# Mutations in a nanobody directed at tRNA 2-thiouridine synthesizing protein A

An exposed phenylalanine, projecting from a helix beside a β-strand, marked the site on tRNA 2-thiouridine synthesizing protein A of Thiohalomonas denitrificans against which a nanobody was modelled. All structures and effects on binding came from computational prediction, not measurement.

Target sequence: MVNWIQRMLSRKQEATVLAVPHTVTLPQTGEVTISRTLDCIGAACPRPQLLTMRVLDELEEGEVIELLSDNPATVETLPALMFSQGGTHMATLKRGDHWRIYMRKGVYEVPKKRF

Starting nanobody: QVQLVESGGGLVQAGGSLRLSCAASGRTSSIFVMGWFRQAQGKEREFVATILWRGGITYYTNSVKGRFTISRDDATNTVYLQMNSLKPEDTAIYYCAALVELTDDRDEVIISQPYWGQGTQVTVSS

Predicted complex (target, then binder):
Amino acid sequence: MVNWIQRMLSRKQEATVLAVPHTVTLPQTGEVTISRTLDCIGAACPRPQLLTMRVLDELEEGEVIELLSDNPATVETLPALMFSQGGTHMATLKRGDHWRIYMRKGVYEVPKKRF
Amino acid sequence: QVQLVESGGGLVQAGGSLRLSCAASGRTSSIFVMGWFRQAQGKEREFVATILWRGGITYYTNSVKGRFTISRDDATNTVYLQMNSLKPEDTAIYYCAALVELTDDRDEVIISQPYWGQGTQVTVSS
């Protein structure tokens, strides 16, 4: 309880990481378990990008994070950053006045024959 | 609903050049980003280069910087990879990838998971 108030008060200056696992349903993917939620509401670039890289480095292969952002620059760049940084962009969804960006630790697996 | 078709692969001697192309077709209402990956026999796929469709910002893996150039043609929804000063370690199947913007019926814009091409072989002999 007390921690959420302090996170709200500091949000305009810093991004925060919440380690409360939960399940979400993503388009085209289905149900996934979220290991970390990165609250980047009010955060300016490059803080969401740097926080994403740090958190993914701490995770195991296949773990998924959820990043919250109200900054269009974060939404524009972060999914492409996953290509270059050994992560997988799973979806970006707009929910009200902010976006939710879903990313998995681990490189993309290239389909062999499905097509 | 998006199809990616790579072309331009082949056999080339070390020091040579090749230009790969990848054309996107189907429901390509808004390409968000395109990129190139490669997979050598017996190895995992690795990132090569990517380009943000709006703005044209590019990223490269270190081993190809200065030798490879990614570019785009908005009119044809095509991405290119110009590969110069090729080395035997560049031998791989090269795959095109794309993220696209989709509109959810629930009024939200969605950026998709990746679409992949079938790959084109690049072989660099010594």

In the starting model, target Phe83 was surrounded by binder Val33, Phe37, Phe47, Ala97 and Leu99. The binder's CDR1 and CDR2 loops met the target helix, while CDR3 ran along the strand from target His89 to Lys94. Each trial mutated the working design, meaning the best nanobody so far.

## Trial 1: tyrosine 59 to isoleucine and leucine 102 to tyrosine

Together, these mutations raised predicted affinity. In CDR2, Tyr59 had made no lasting contact, whereas Ile59 grazed target Ser84. In CDR3, Leu102 had brushed target Gln28, and the larger Tyr102 also reached Pro27. Neither light contact could be credited alone, and both mutations were carried forward.

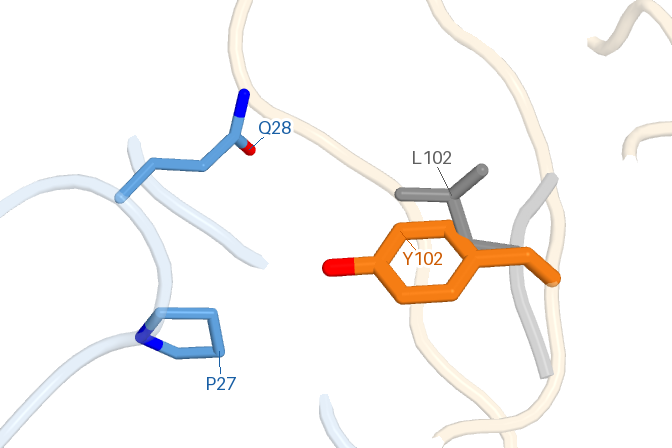
Leucine 102 to tyrosine, with the old side chain in gray, the new one in orange, and target Pro27 and Gln28 in blue. In every panel, a dashed line is a polar contact in that particular model; the discussion ignores those that don't recur across predictions.

## Trial 2: leucine 52 to aspartate and arginine 54 to serine

With these CDR2 mutations, affinity was expected to decrease. Leu52 had rested against target Thr77 and Ala80, but Asp52 held no contact, perhaps because a short, charged side chain suited that patch poorly. Ser54 skimmed target Glu76 as arginine had. Although binder Thr50 newly met target Phe83, the pair was discarded.

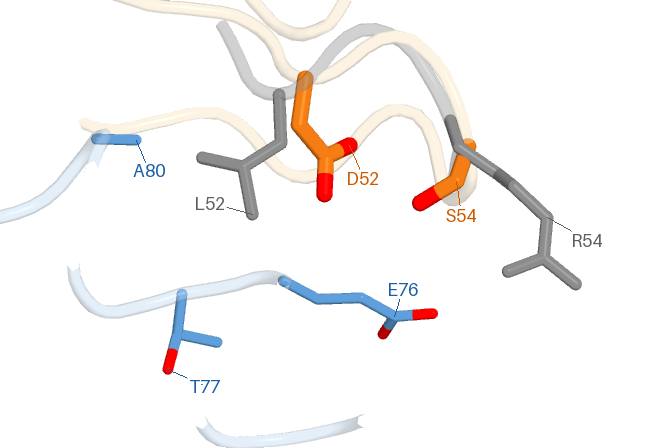
Leucine 52 to aspartate and arginine 54 to serine, beside target Glu76, Thr77 and Ala80.

## Trial 3: glutamate 101 to arginine

Carrying this charge reversal, the binder was predicted to bind far less readily. Glu101 in CDR3 had no stable target contact, and the variant could not be placed reliably, so contacts did not explain the loss. Glutamate was retained.

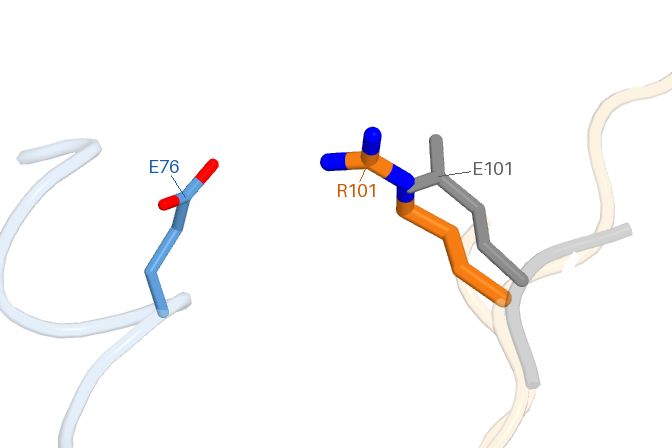
Glutamate 101 to arginine, near target Glu76.

## Trial 4: arginine 54 to serine

This mutation left predicted affinity about unchanged and was not adopted. Either side chain only brushed target Glu76. By inference, the loss in trial 2 owed more to Asp52 than to Ser54.

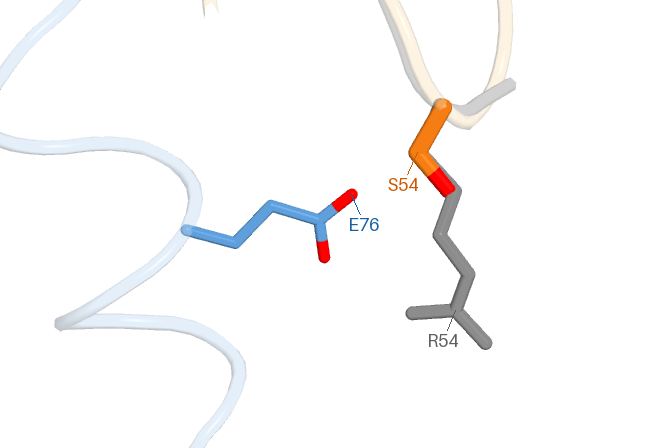
Arginine 54 to serine, beside target Glu76.

## Trial 5: aspartate 107 to glycine

With glycine at this CDR3 position, affinity was expected to increase. Neither residue touched the target consistently, although binder Leu52 gained contact with target Glu76. The benefit may have been indirect, arising from a removed charge or a freer backbone in the loop. Gly107 joined the working design.

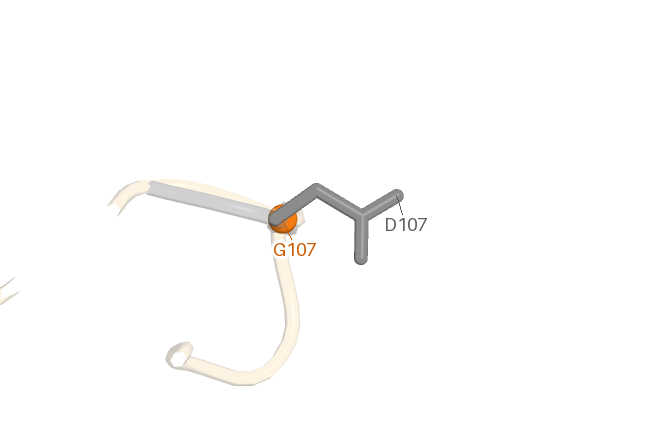
Aspartate 107 to glycine, with no target residue close enough to be drawn.

## Trial 6: alanine 98 to arginine

The Arg98 variant was predicted to bind less readily and was set aside. Neither residue engaged the target, but neighboring binder Ala97 lost its contact with target Phe83. The bulky arginine may have disturbed the base of CDR3.

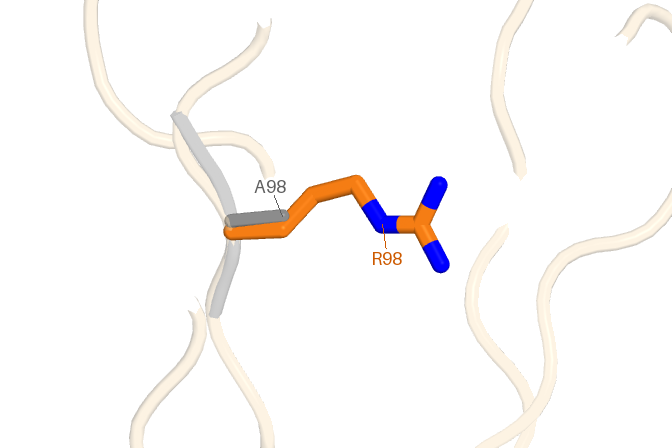
Alanine 98 to arginine, with no target residue near enough to appear.

## Trial 7: glutamate 101 to arginine, with Gly107 present

On the updated working design, this mutation lowered predicted affinity. Unlike glutamate, Arg101 formed a salt bridge with target Glu76, but binder Leu52 lost contact with target Glu76 and Thr77. The new charge pair apparently did not repay the lost packing, and the mutation was dropped.

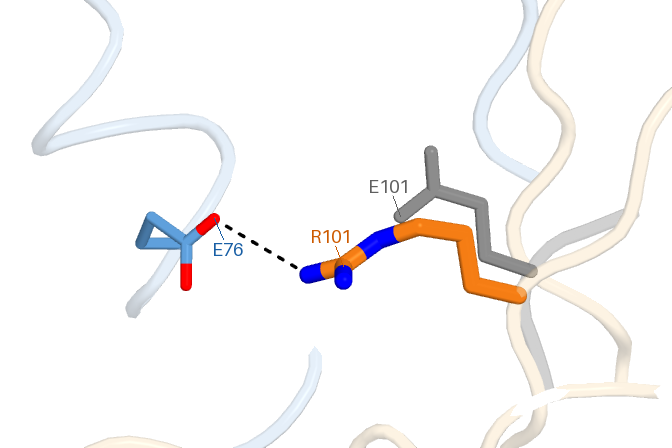
Glutamate 101 to arginine, shown with target Glu76.

## Trial 8: leucine 52 to aspartate and glutamate 101 to arginine

With these mutations combined, affinity was expected to fall steeply. Leu52 had covered target Glu76, Thr77 and Ala80, while Glu101 had no regular partner on the target. No dependable binding arrangement emerged, so new contacts could not be assessed. Neither mutation was kept.

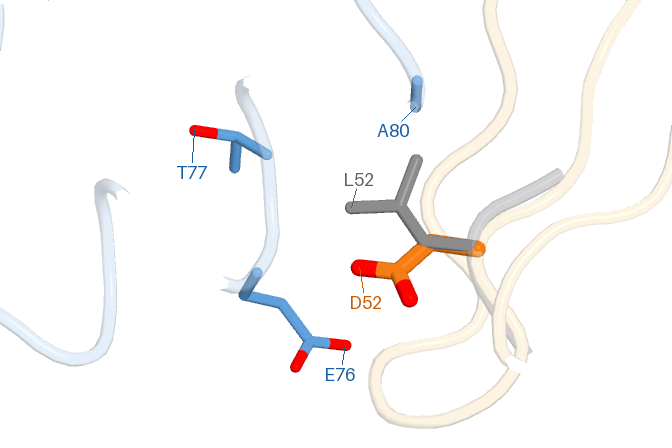
Leucine 52 to aspartate, with the variant laid onto the earlier design's pose beside target Glu76, Thr77 and Ala80.

## Trial 9: isoleucine 111 to threonine

Bearing threonine here, the binder was predicted to bind much less readily. Ile111 in CDR3 had lain against target His89 and Thr92, with its backbone hydrogen-bonded to that of Thr92. The variant had no reliable placement and was rejected. Threonine kept the branching but was smaller and more polar, suggesting that nonpolar bulk mattered.

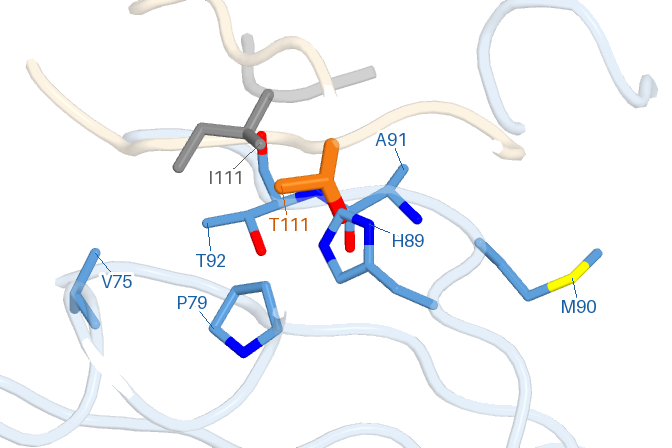
Isoleucine 111 to threonine, with the variant laid onto the earlier design's pose near target Val75, Pro79 and His89 to Thr92.

## Trial 10: arginine 54 to asparagine and leucine 99 to glutamate

This pair greatly lowered predicted affinity and was discarded. Leu99 in CDR3 had spanned target Pro79, Phe83 and His89, whereas Glu99 kept only His89, adding a hydrogen bond to it. Asn54 replaced a glancing contact with a hydrogen bond to target Glu76. Meanwhile, binder Ala97 left target Phe83, and binder Ser112 lost its backbone bond to target His89. A charge in this nonpolar cluster was a plausible cause, although neither mutation was tested alone.

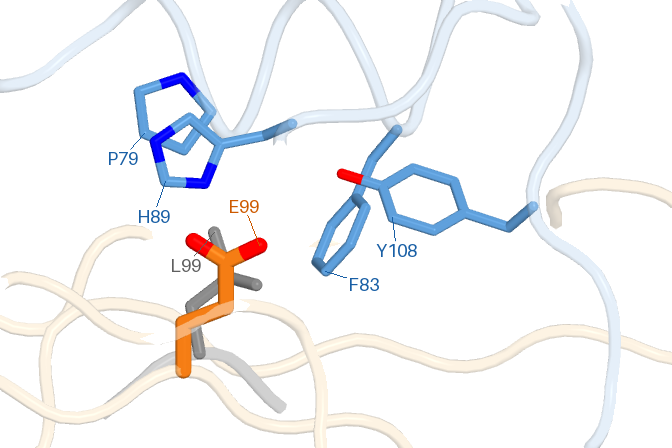
Leucine 99 to glutamate, among target Pro79, Phe83, His89 and Tyr108.

## Trial 11: phenylalanine 32 to proline and leucine 99 to tryptophan

With both mutations, affinity was expected to drop sharply. Phe32 in CDR1 had leaned on target Glu76 and Pro79, and Leu99 had bridged the target's helix and strand. The variant could not be positioned with confidence and was dropped. Proline may have distorted CDR1, or tryptophan may have crowded the interface.

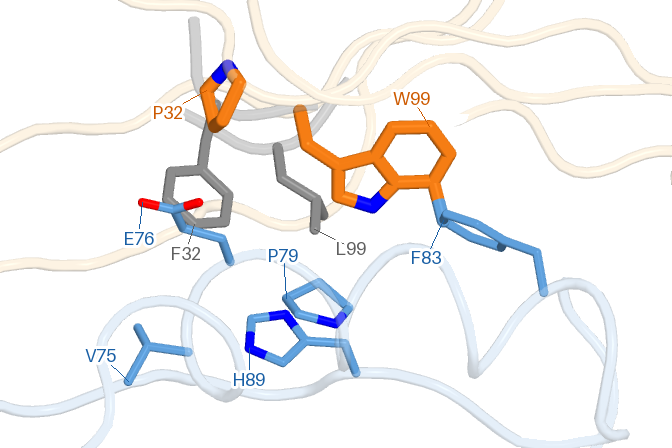
Leucine 99 to tryptophan and phenylalanine 32 to proline, with target Val75, Glu76, Pro79, Phe83 and His89.

## Trial 12: phenylalanine 32 to lysine and isoleucine 111 to asparagine

This variant was predicted to bind less readily and was not retained. Lys32 preserved contact with target Glu76 and Pro79 and hydrogen-bonded to the Glu76 backbone. Asn111 lost the pairing with target Thr92 and only grazed Gln28 and Met90. The binder shifted: its Leu99 exchanged target His89 for Tyr108, and its Phe47 left target Phe83. The mutations' separate effects remained unresolved.

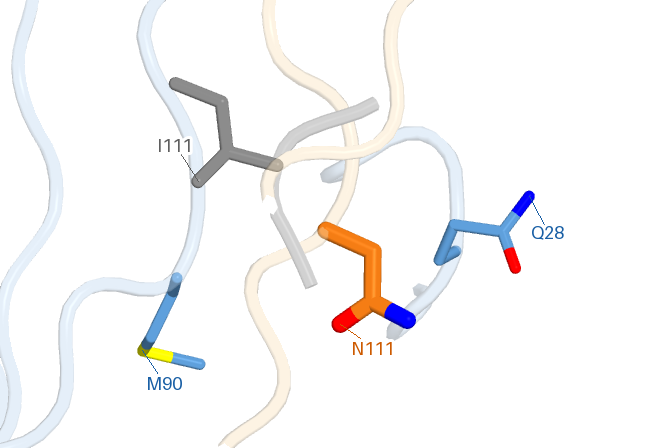
Isoleucine 111 to asparagine, with the old binder laid onto the new pose near target Gln28 and Met90.

## Trial 13: phenylalanine 32 to isoleucine

This mutation sharply lowered predicted affinity, so Phe32 stayed. Ile32 lost target Pro79 and scarcely reached Glu76. Farther away, binder Gln113 lost its packing against target Gln28, and binder Tyr115 its hydrogen bond to the same residue. Hydrophobicity alone seemed insufficient without the ring's reach.

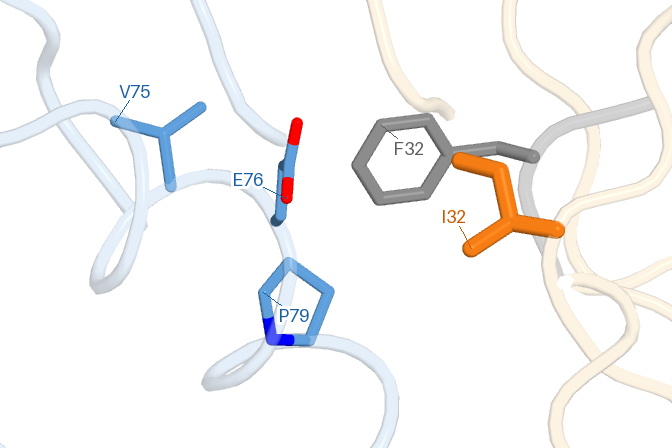
Phenylalanine 32 to isoleucine, beside target Val75, Glu76 and Pro79.

## Trial 14: isoleucine 111 to phenylalanine

With an aromatic ring here, affinity was expected to decrease greatly. Phe111 kept the packing and backbone bond with target Thr92 but met Val75 instead of His89. Binder Leu99 also lost target His89, suggesting that the ring disrupted a close fit. The mutation was rejected.

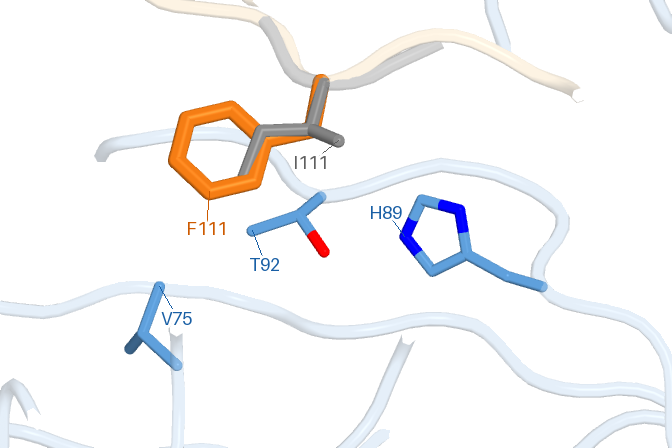
Isoleucine 111 to phenylalanine, among target Val75, His89 and Thr92.

## Trial 15: isoleucine 111 to serine

The serine variant was predicted to bind far less readily and was set aside. Ser111 only skimmed target His89 and Met90, and the backbone bond to Thr92 disappeared. The binder shifted, gaining contacts through its Glu108 and Val109 but loosening its hold on target Glu76 and Thr77. A small polar side chain apparently could not anchor the loop.

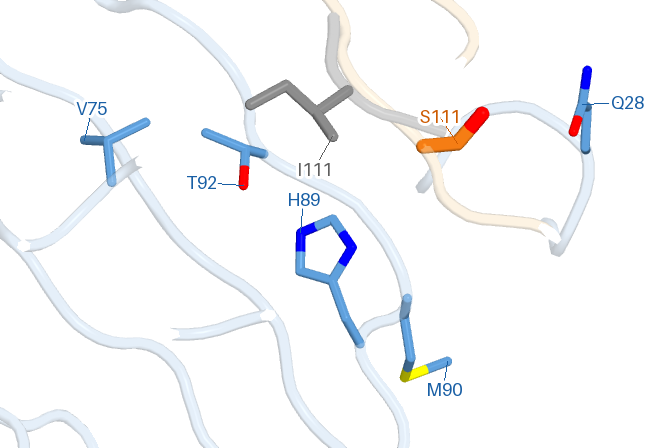
Isoleucine 111 to serine, with target Gln28, Val75, His89, Met90 and Thr92.

## Trial 16: isoleucine 111 to glycine

Removing this side chain greatly lowered predicted affinity. Gly111 merely brushed target Met90, while binder Val109 abandoned target Lys94 to take over the contact with His89 and the backbone bond with Thr92. This slippage suggested that Ile111, which was retained, held CDR3 in register along the strand.

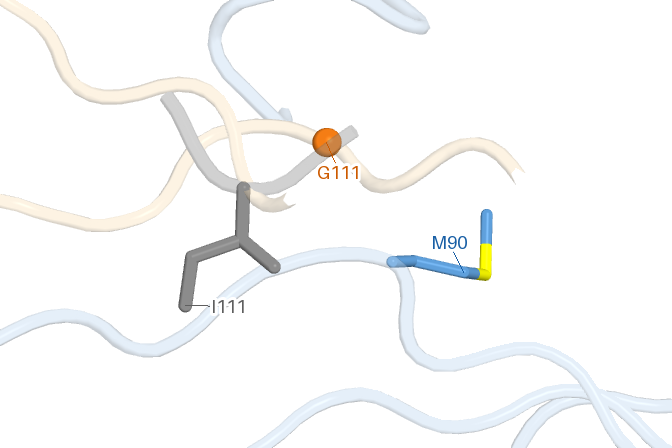
Isoleucine 111 to glycine, with the old binder laid onto the new pose near target Met90.

## Trial 17: isoleucine 110 to leucine and tyrosine 115 to asparagine

With these CDR3 mutations, affinity was expected to decrease, and neither was kept. Leu110 sat against target Pro27 and Leu93 as isoleucine had, while the shorter Asn115 lost tyrosine's hydrogen bond to target Gln28. That loss offered a possible explanation, but a cost from Leu110 could not be excluded.

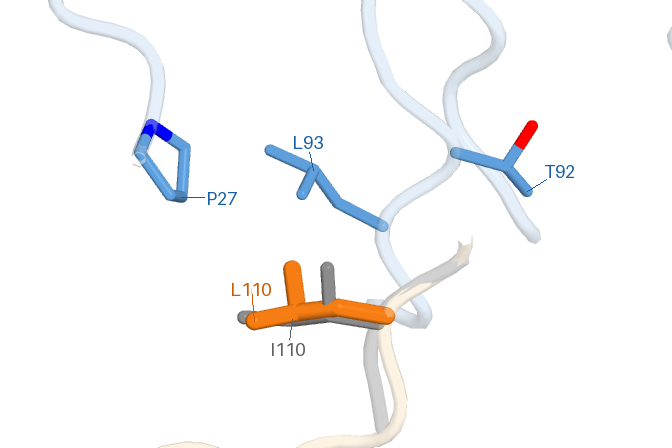
Isoleucine 110 to leucine, beside target Pro27, Thr92 and Leu93.

## Trial 18: glycine 55 to serine

Given serine at this CDR2 position, the binder was predicted to bind more readily. Gly55 had only grazed target Glu76, whereas Ser55 hydrogen-bonded to it through both backbone and side chain. A small hydroxyl donor probably suited the carboxylate without displacing nearby binder Leu52. The mutation was kept.

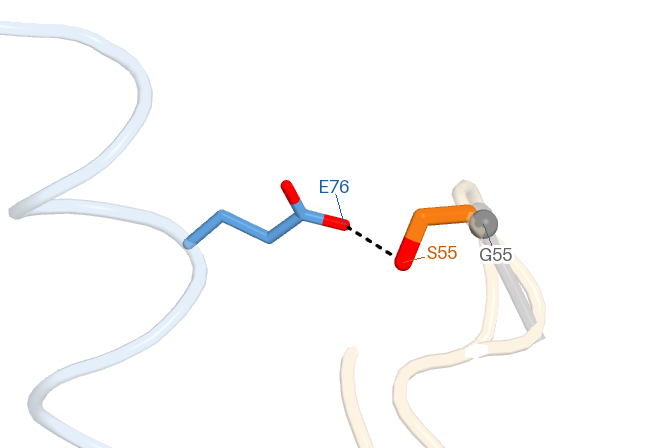
Glycine 55 to serine, beside target Glu76.

## The final design and the target's preferences

The best design combined tyrosine 59 to isoleucine, leucine 102 to tyrosine, aspartate 107 to glycine and glycine 55 to serine. Its predicted binding was far better than that of the start, and its interface was modelled with confidence.

Final sequence: QVQLVESGGGLVQAGGSLRLSCAASGRTSSIFVMGWFRQAQGKEREFVATILWRSGITIYTNSVKGRFTISRDDATNTVYLQMNSLKPEDTAIYYCAALVEYTDDRGEVIISQPYWGQGTQVTVSS

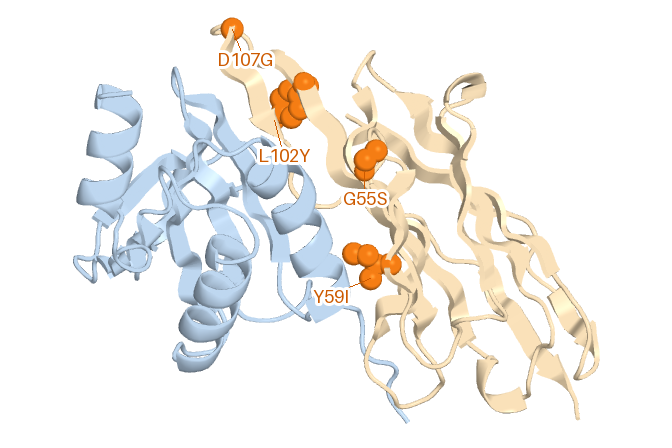
The whole final complex, with the target in pale blue, the binder in pale orange and side chains that differ from the start as orange spheres.

The predictions favored a nonpolar enclosure for target Phe83, including binder Val33, Phe37, Phe47, Ala97 and Leu99. Along the target strand, they favored backbone hydrogen bonds from binder Val109, Ile111 and Ser112. Position 111 appeared to need a medium-sized aliphatic side chain, since every variant with a smaller, polar or aromatic residue there fared worse.

Against the helix, the preferred binder residues were an aromatic ring at 32, leucine at 52 and a small hydrogen-bond donor at 55. Away from direct contact, glycine was favored over aspartate at 107. The predictions disfavored arginine at 98 or 101, as well as variants carrying an acid at 52 or 99. Overall, they favored adding polar contacts only where the existing packing and strand pairing survived.